# An antibody Fv against the ribonuclease P/MRP 25 kDa subunit

The target was the ribonuclease P/MRP 25 kDa subunit from Percomorphaceae: MRVKEGSKIRNLLQFASDRMQGEGDSTRTAVRQVVFTGSGRGITKTITCVEILKRKVEGLHQLSKLYFKTVNEIWESPQQEAAALTVETTVPAICILLSKDPLDPQEPGYQPPHPQCS

Starting Fv (chains numbered sequentially; H: marks heavy, L: light, and target residues have no prefix): VH: QVQLVQSGAEVKKPGASVKLSCKASGYYFSETYINWVRQAPGQGLEWIGRILVGLGIPSYAQKFQGRATLTADESTSTAYMELSSLRSEDTAVYFCARDDLDSDYSLLDYWGQGTLVTVSS VL: DIQMTQSPSSLSASVGDRVTITCRASQSISYDLNWYQQKPGKAPKLLIYAASTLQSGVPSRFSGSGSGTDFTLTISSLQPEDFATYYCQQTLSEPWTFGQGTKVEIK

In silico complex, binder last:
């Protein structure tokens, strides 16, 4: 799931929670993993979504990786003339895996399930 | 432009192993799954497994658990599949395919050209 | 594992015909169903995901419908380039499983 600055946390959480718990359809097989990604100003929302989901769904293992990526921004001419300008920009990004199945606790960025039980 | 280019055809004897490669370009390799799917001659498609590239976490169909090993090298944008203890039933075209993490659903939007692996005595 | 059963296994049709292919899952998969087209000697091509969402660049004559266990791919007016084998795939539960395929042939 890609999290952007304009994303609504409630909608992302409802979708992810329903997918992981099978709510709304008792015959559904629940998924065992969900991945959240976000970059730039979306990183804070990505982390927020993940922390809230970990409280809604028990037993989630977490693995997170921070990195940088280069993106091309298209800058349009203010005079409505020819080609748009492409500018390379480096932004921070995060990828977070939440899993019902155990993950390698030796991996950098591993977090065990929510501490209420530990 | 998204592109997945696979390694060339392989001929192996029963009991051997094969390691196939899938080189990605035109997108952020680390922000995807790479799936592996095979197709025996005249047959349908069979999912082997996938790897979450950026985190290096594979998953496998149980049929291939213990025989298949999925890896990825982010520095070369290349995914690998190794299949051990080959049998004649493993003769197939092996595809790699991208699942873009931007979608809320799992899907295979770009595929490699396929690699034929032939296992014969 | 979730089994996917396609019907028919093959069909013959003429250019301009309406073609319907069905796919049945052995248990509910909600909307987690994709459709692929494969021509001989080529990799599969994604047509539809999430049961009914058309992939970018796919002609609007392709449509998908259904949810739960029963799904349909429809080609409203068959074109010469549409003669191929079509596969459904479920992506709710690993292993991702495919239908056995439906071959669409020239009549």

All structures and outcomes here came from computational prediction, and none was measured.

## CDR-H3, CDR-H2 and the rim

The first variant combined H:L101->W with L:Q27->Y, and predicted binding was greatly diminished. In the starting design, the initial reference, H:L101 lay against the target's strand residues V35 and T37, while L:Q27 only grazed T29. The variant could not be placed reliably. An indole may be too large for that spot on the sheet, though the light-chain swap could share the blame.

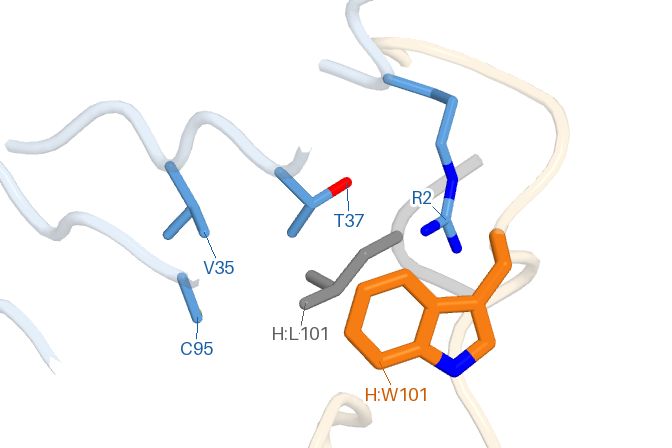
H:L101->W laid onto the reference pose, with the old side chain gray, the new one orange, and target residues R2, V35, T37 and C95 blue. The close-ups each come from a single predicted structure, whose polar contacts are dashed; the description keeps to bonds found in a majority of the models.

With H:G54->F and H:D102->Q, the modelled complex seemed more loosely bound. The glycine backbone had hydrogen-bonded to K65, and the aspartate had formed a salt bridge with R2. No dependable pose emerged afterwards. Glutamine cannot keep an ion pair, and a phenyl ring needs far more room than glycine, so either swap could have been responsible.

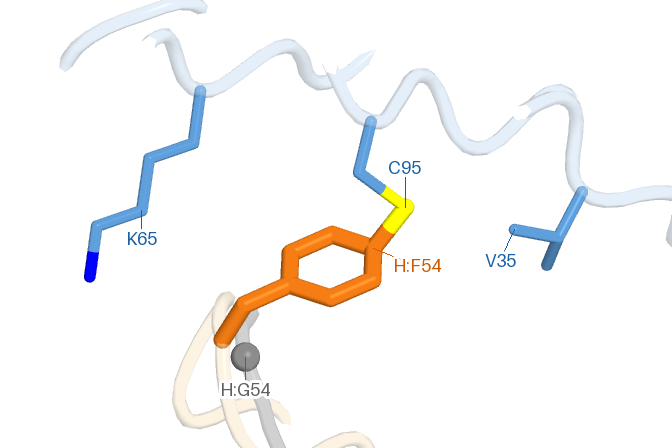
H:G54->F with target residues V35, K65 and C95.

The predicted effect of L:L92->H on binding was detrimental. The leucine, in CDR-L3, had rested on T29 in a target loop, and with histidine the docking became uncertain. A flat, polar ring was probably a poorer partner for the threonine than an aliphatic side chain.

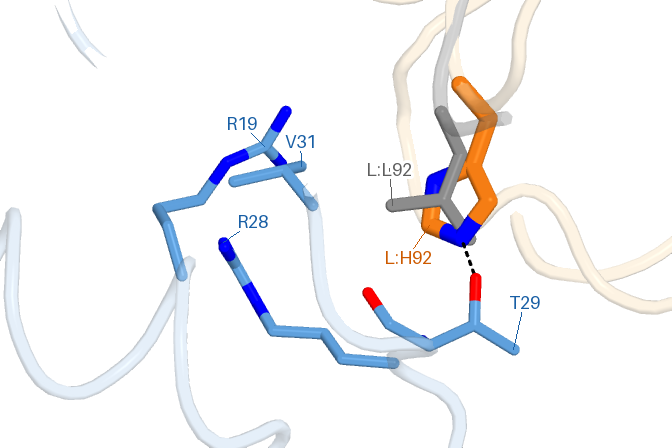
L:L92->H with target residues R19, R28, T29 and V31.

Next came H:Y28->W with L:S30->N, which left computed binding essentially unaffected. In CDR-H1, tryptophan kept the tyrosine's packing against K69 and T70 and reached V71, but gave up a hydrogen bond to the T70 backbone. Where the serine had made no lasting contact, L:N30 touched R28 and hydrogen-bonded to the T29 backbone. Gains and losses may have cancelled, and neither swap was kept.

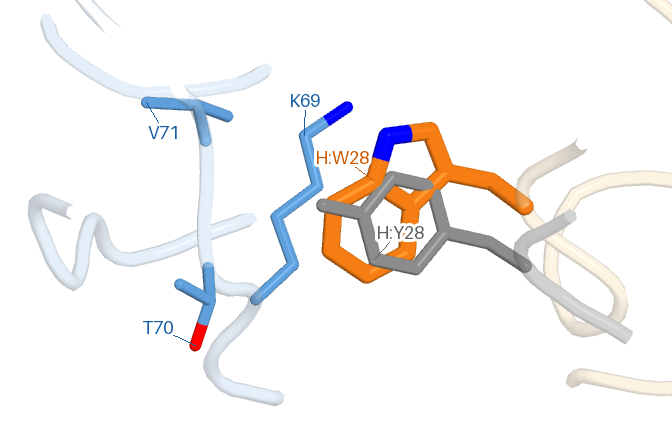
H:Y28->W with target residues K69, T70 and V71.

With H:D102->Y alone, the predicted complex seemed less tightly bound. Tyrosine could not replace the aspartate's salt bridge to R2, and the Fv no longer had a well-defined position. Both replacements at this site had removed the charge, suggesting that the carboxylate facing R2 mattered.

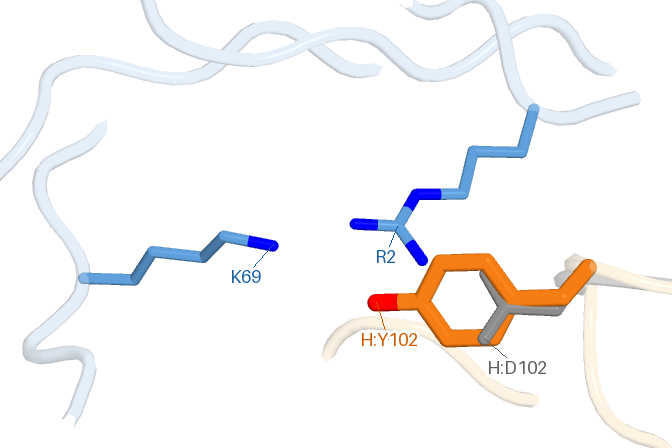
H:D102->Y with target residues R2 and K69.

## The sheet face and the helix

The effect of H:G54->A with H:I57->V on predicted binding was favorable, and this variant became the reference. Alanine preserved the backbone hydrogen bond to K65 and added packing against C95. Valine stayed on L97 but lost the isoleucine's contact with L63, and elsewhere H:Y28 gained a hydrogen bond to the F68 backbone. A methyl group plausibly filled a gap too small for the earlier phenylalanine, although the two swaps were never separated.

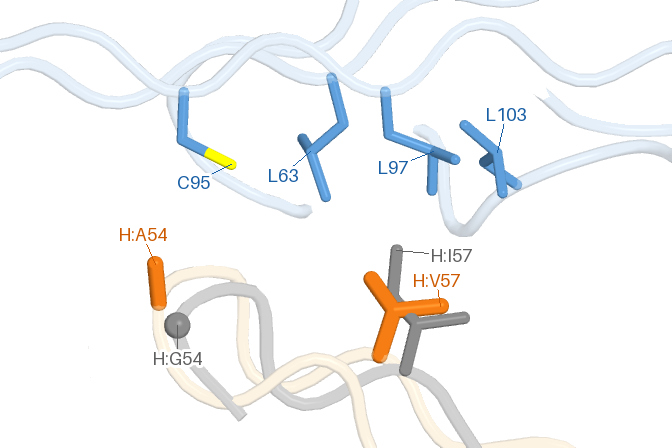
H:I57->V and H:G54->A with target residues L63, C95, L97 and L103.

When H:Y105->D was examined, expected binding fell sharply. This CDR-H3 tyrosine had leaned on F15 of the target helix, and the aspartate variant found no convincing placement. A short, charged side chain presumably could not cover the phenyl ring as another aromatic had.

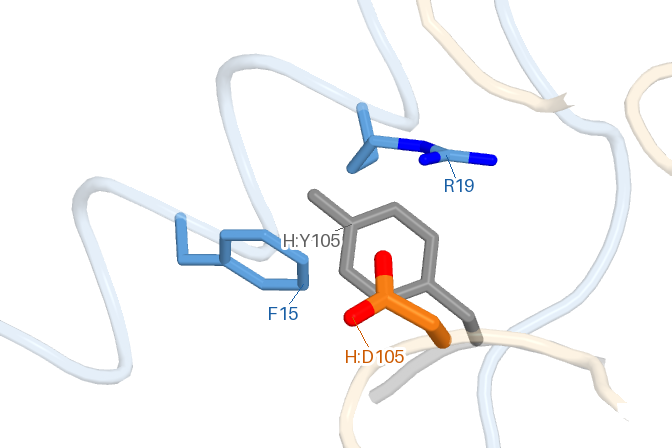
H:Y105->D with target residues F15 and R19.

With H:D104->S and L:S93->L, the modelled complex seemed more tightly bound, and both swaps entered the reference. H:S104 sat against F15 as the aspartate had, but without a charge beside the ring. L:L93 reached T29, whereas the serine had lacked a steady partner, and H:L52 picked up V35. Easier desolvation at the helix, extra nonpolar contact at the loop, or both could explain the gain.

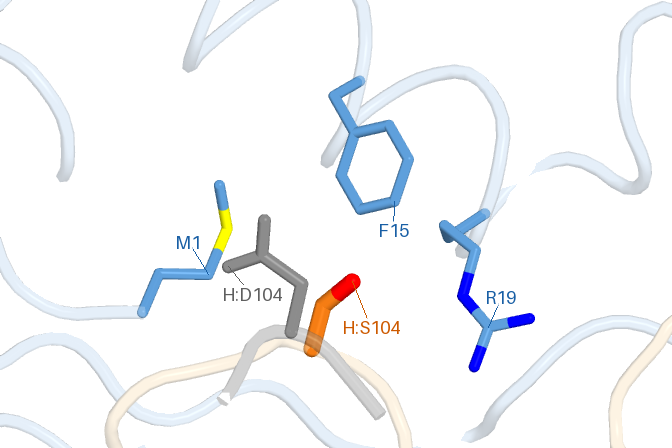
H:D104->S with target residues M1, F15 and R19.

The computed effect of H:L52->R was severely detrimental. The CDR-H2 leucine had nestled against V35 and L97, and with arginine the binding mode was unresolved. The likely cause was a long, charged side chain forced onto a hydrophobic part of the sheet.

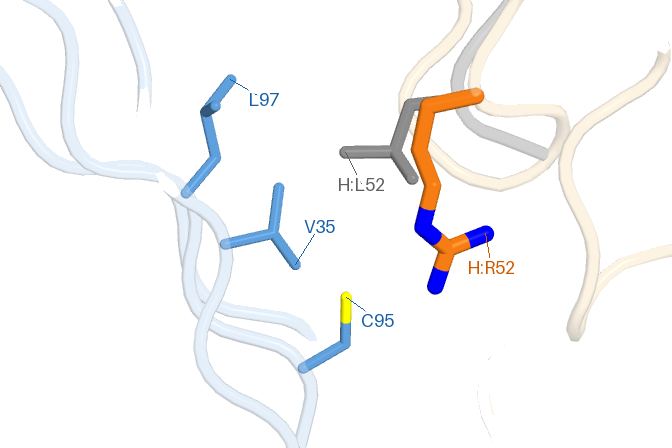
H:L52->R with target residues V35, C95 and L97.

Another variant paired H:S103->D with H:Y105->E, and predicted binding was much diminished. H:103 merely brushed M1 before and after. The tyrosine, by now touching both F15 and R19, gave way to a glutamate that held neither, and H:Y28 lost its packing against K69. Together with the earlier aspartate at H:105, this pointed to the missing ring as the main cost, which an acid did not repay even with R19 nearby.

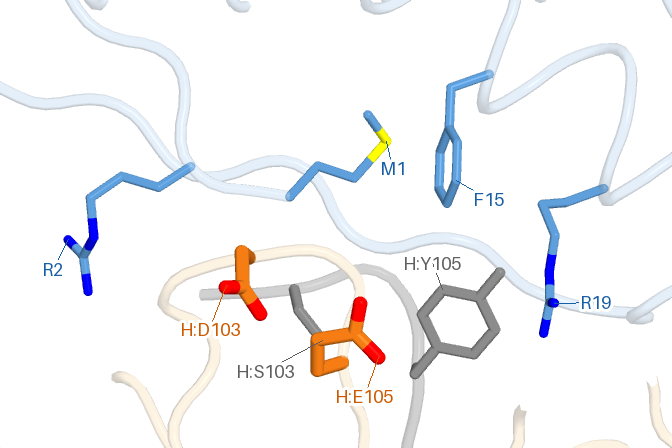
H:Y105->E and H:S103->D with target residues M1, R2, F15 and R19.

With H:Y105->F and L:D32->E, the computed complex seemed more loosely bound. Phenylalanine retained F15 but lost R19, while the CDR-L1 glutamate kept the aspartate's salt bridge to R19. The tyrosine hydroxyl may have extended the ring's reach to the arginine, or the longer acid may have paired less comfortably; this variant could not distinguish the two.

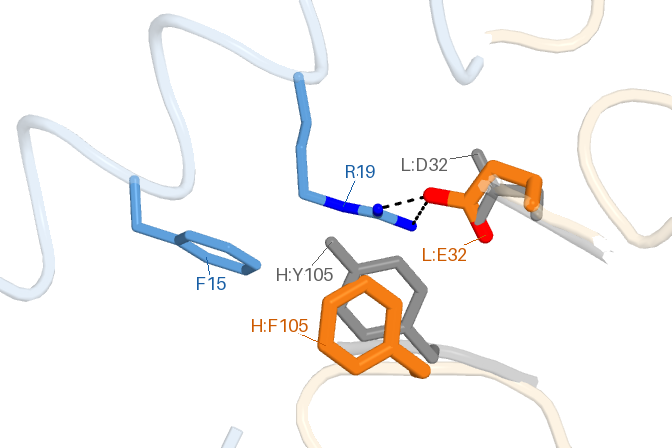
H:Y105->F and L:D32->E with target residues F15 and R19.

## Around CDR-H1 and CDR-H2

The effect of H:Y28->F on modelled binding was favorable, making this the new reference. In the preceding reference the tyrosine had packed only against K69, whereas phenylalanine engaged Y67 as well. Removing the hydroxyl perhaps let the ring settle closer to the strand. Tryptophan, tried in an earlier background alongside another swap, had brought no net gain, so fit appeared to matter more than ring size.

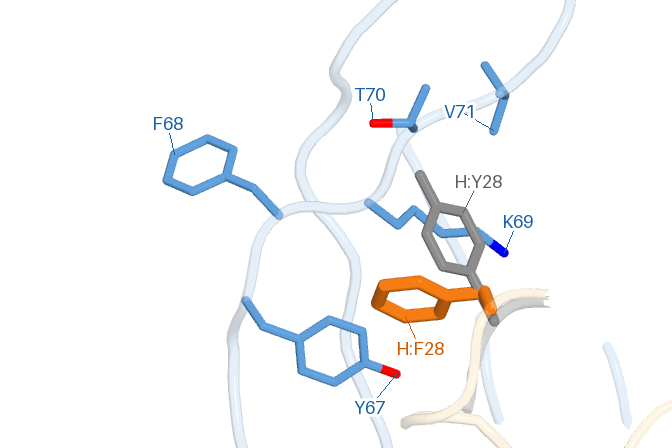
H:Y28->F with target residues Y67, F68, K69, T70 and V71.

H:Y33->P was then examined with L:S28->R, and predicted binding dropped steeply. Proline lost the tyrosine's contact with V35. H:E31 also let go of Y67, and H:V57 of L97, despite new packing of H:E31 against R2 and a hydrogen bond from H:R50 to Q33. L:R28 only skimmed D25, T27 and T29, much as the serine had skimmed T29. The spread of heavy-chain losses suggested that proline had distorted the CDR-H1 backbone, though it was not tested alone.

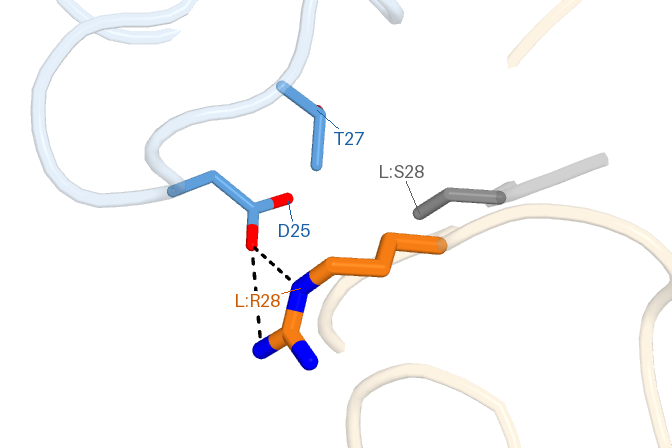
L:S28->R with target residues D25 and T27.

With H:V53->I, the modelled complex seemed about as tightly bound as before. Neither side chain made a persistent contact with the target, so the extra carbon presumably had nothing to contribute. The reference kept its valine.

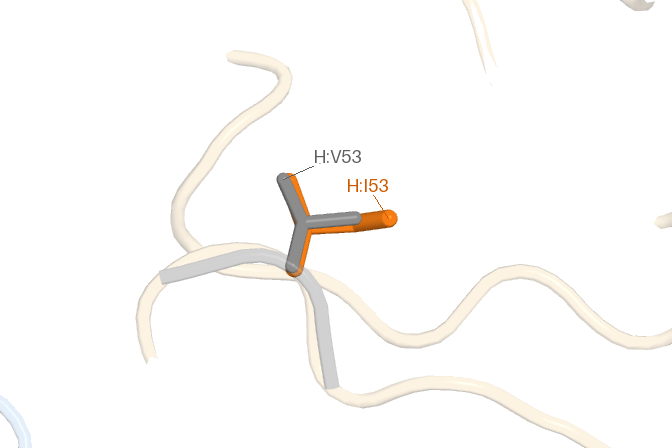
H:V53->I, with no target residue near enough to be drawn.

The predicted effect of H:A54->V with H:L55->K was strongly detrimental. The alanine had contacted K65 and C95, and the leucine had spread across L63, S64, K65, C95 and L97. The variant gave no trustworthy pose. Lysine would bring a positive charge onto a largely nonpolar patch beside K65, and branched valine might overfill the space that alanine occupied. Either could have displaced the loop.

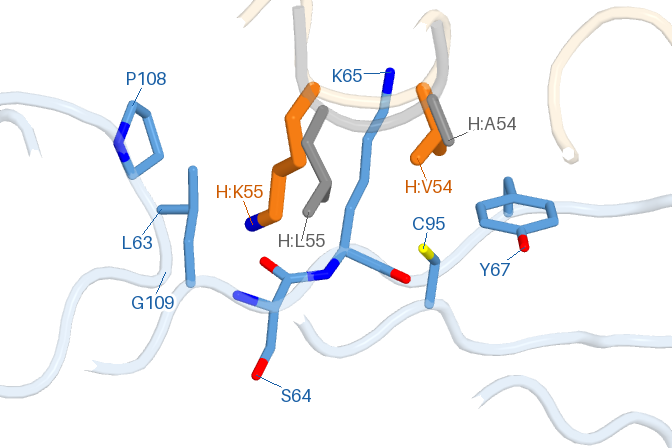
H:L55->K and H:A54->V laid onto the reference pose, with target residues including L63, S64, K65, Y67 and C95.

## The whole interface

The best design carried H:Y28->F, H:G54->A, H:I57->V, H:D104->S and L:S93->L. Its interface was confidently modelled, and it was predicted to bind far better than the starting Fv.

Final Fv: VH: QVQLVQSGAEVKKPGASVKLSCKASGYFFSETYINWVRQAPGQGLEWIGRILVALGVPSYAQKFQGRATLTADESTSTAYMELSSLRSEDTAVYFCARDDLDSSYSLLDYWGQGTLVTVSS VL: DIQMTQSPSSLSASVGDRVTITCRASQSISYDLNWYQQKPGKAPKLLIYAASTLQSGVPSRFSGSGSGTDFTLTISSLQPEDFATYYCQQTLLEPWTFGQGTKVEIK

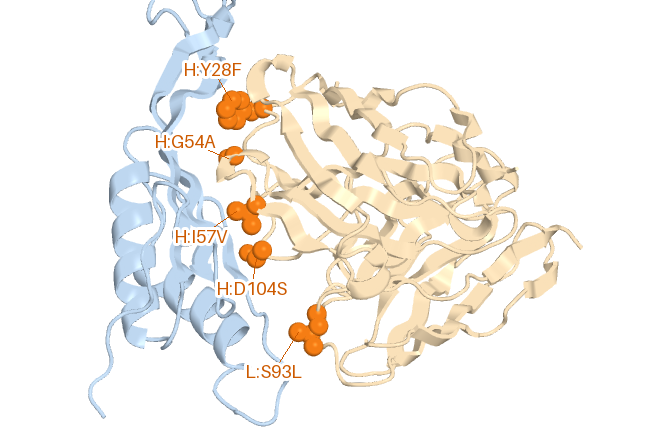
The final complex, with the target pale blue, the binder pale orange and the side chains that differ from the start as orange spheres.

The predictions favored a binder that covered the target's sheet around V35, L63, C95 and L97 with hydrophobic side chains: leucines at H:52, H:55 and H:101, supported by H:Y33 and the compact pair H:A54 and H:V57. At the helix they preferred tyrosine at H:105, against F15 and R19. Neutral H:S104 beside it was favored jointly with L:L93, which joined L:L92 on T29. At H:28, phenylalanine suited Y67 and K69.

Acids complemented the surrounding basic residues, with H:D102 facing R2, H:E31 facing R2 and K69, framework H:E74 facing K65, and L:D32 facing R19. Of these, only H:D102 was probed on its own.

The clearest things to avoid, according to the predictions, were arginine at H:52, an acid at H:105, histidine at L:92 and loss of the acid at H:102. Paired swaps also cast doubt on anything larger than alanine at H:54, tryptophan at H:101, lysine at H:55 and proline at H:33.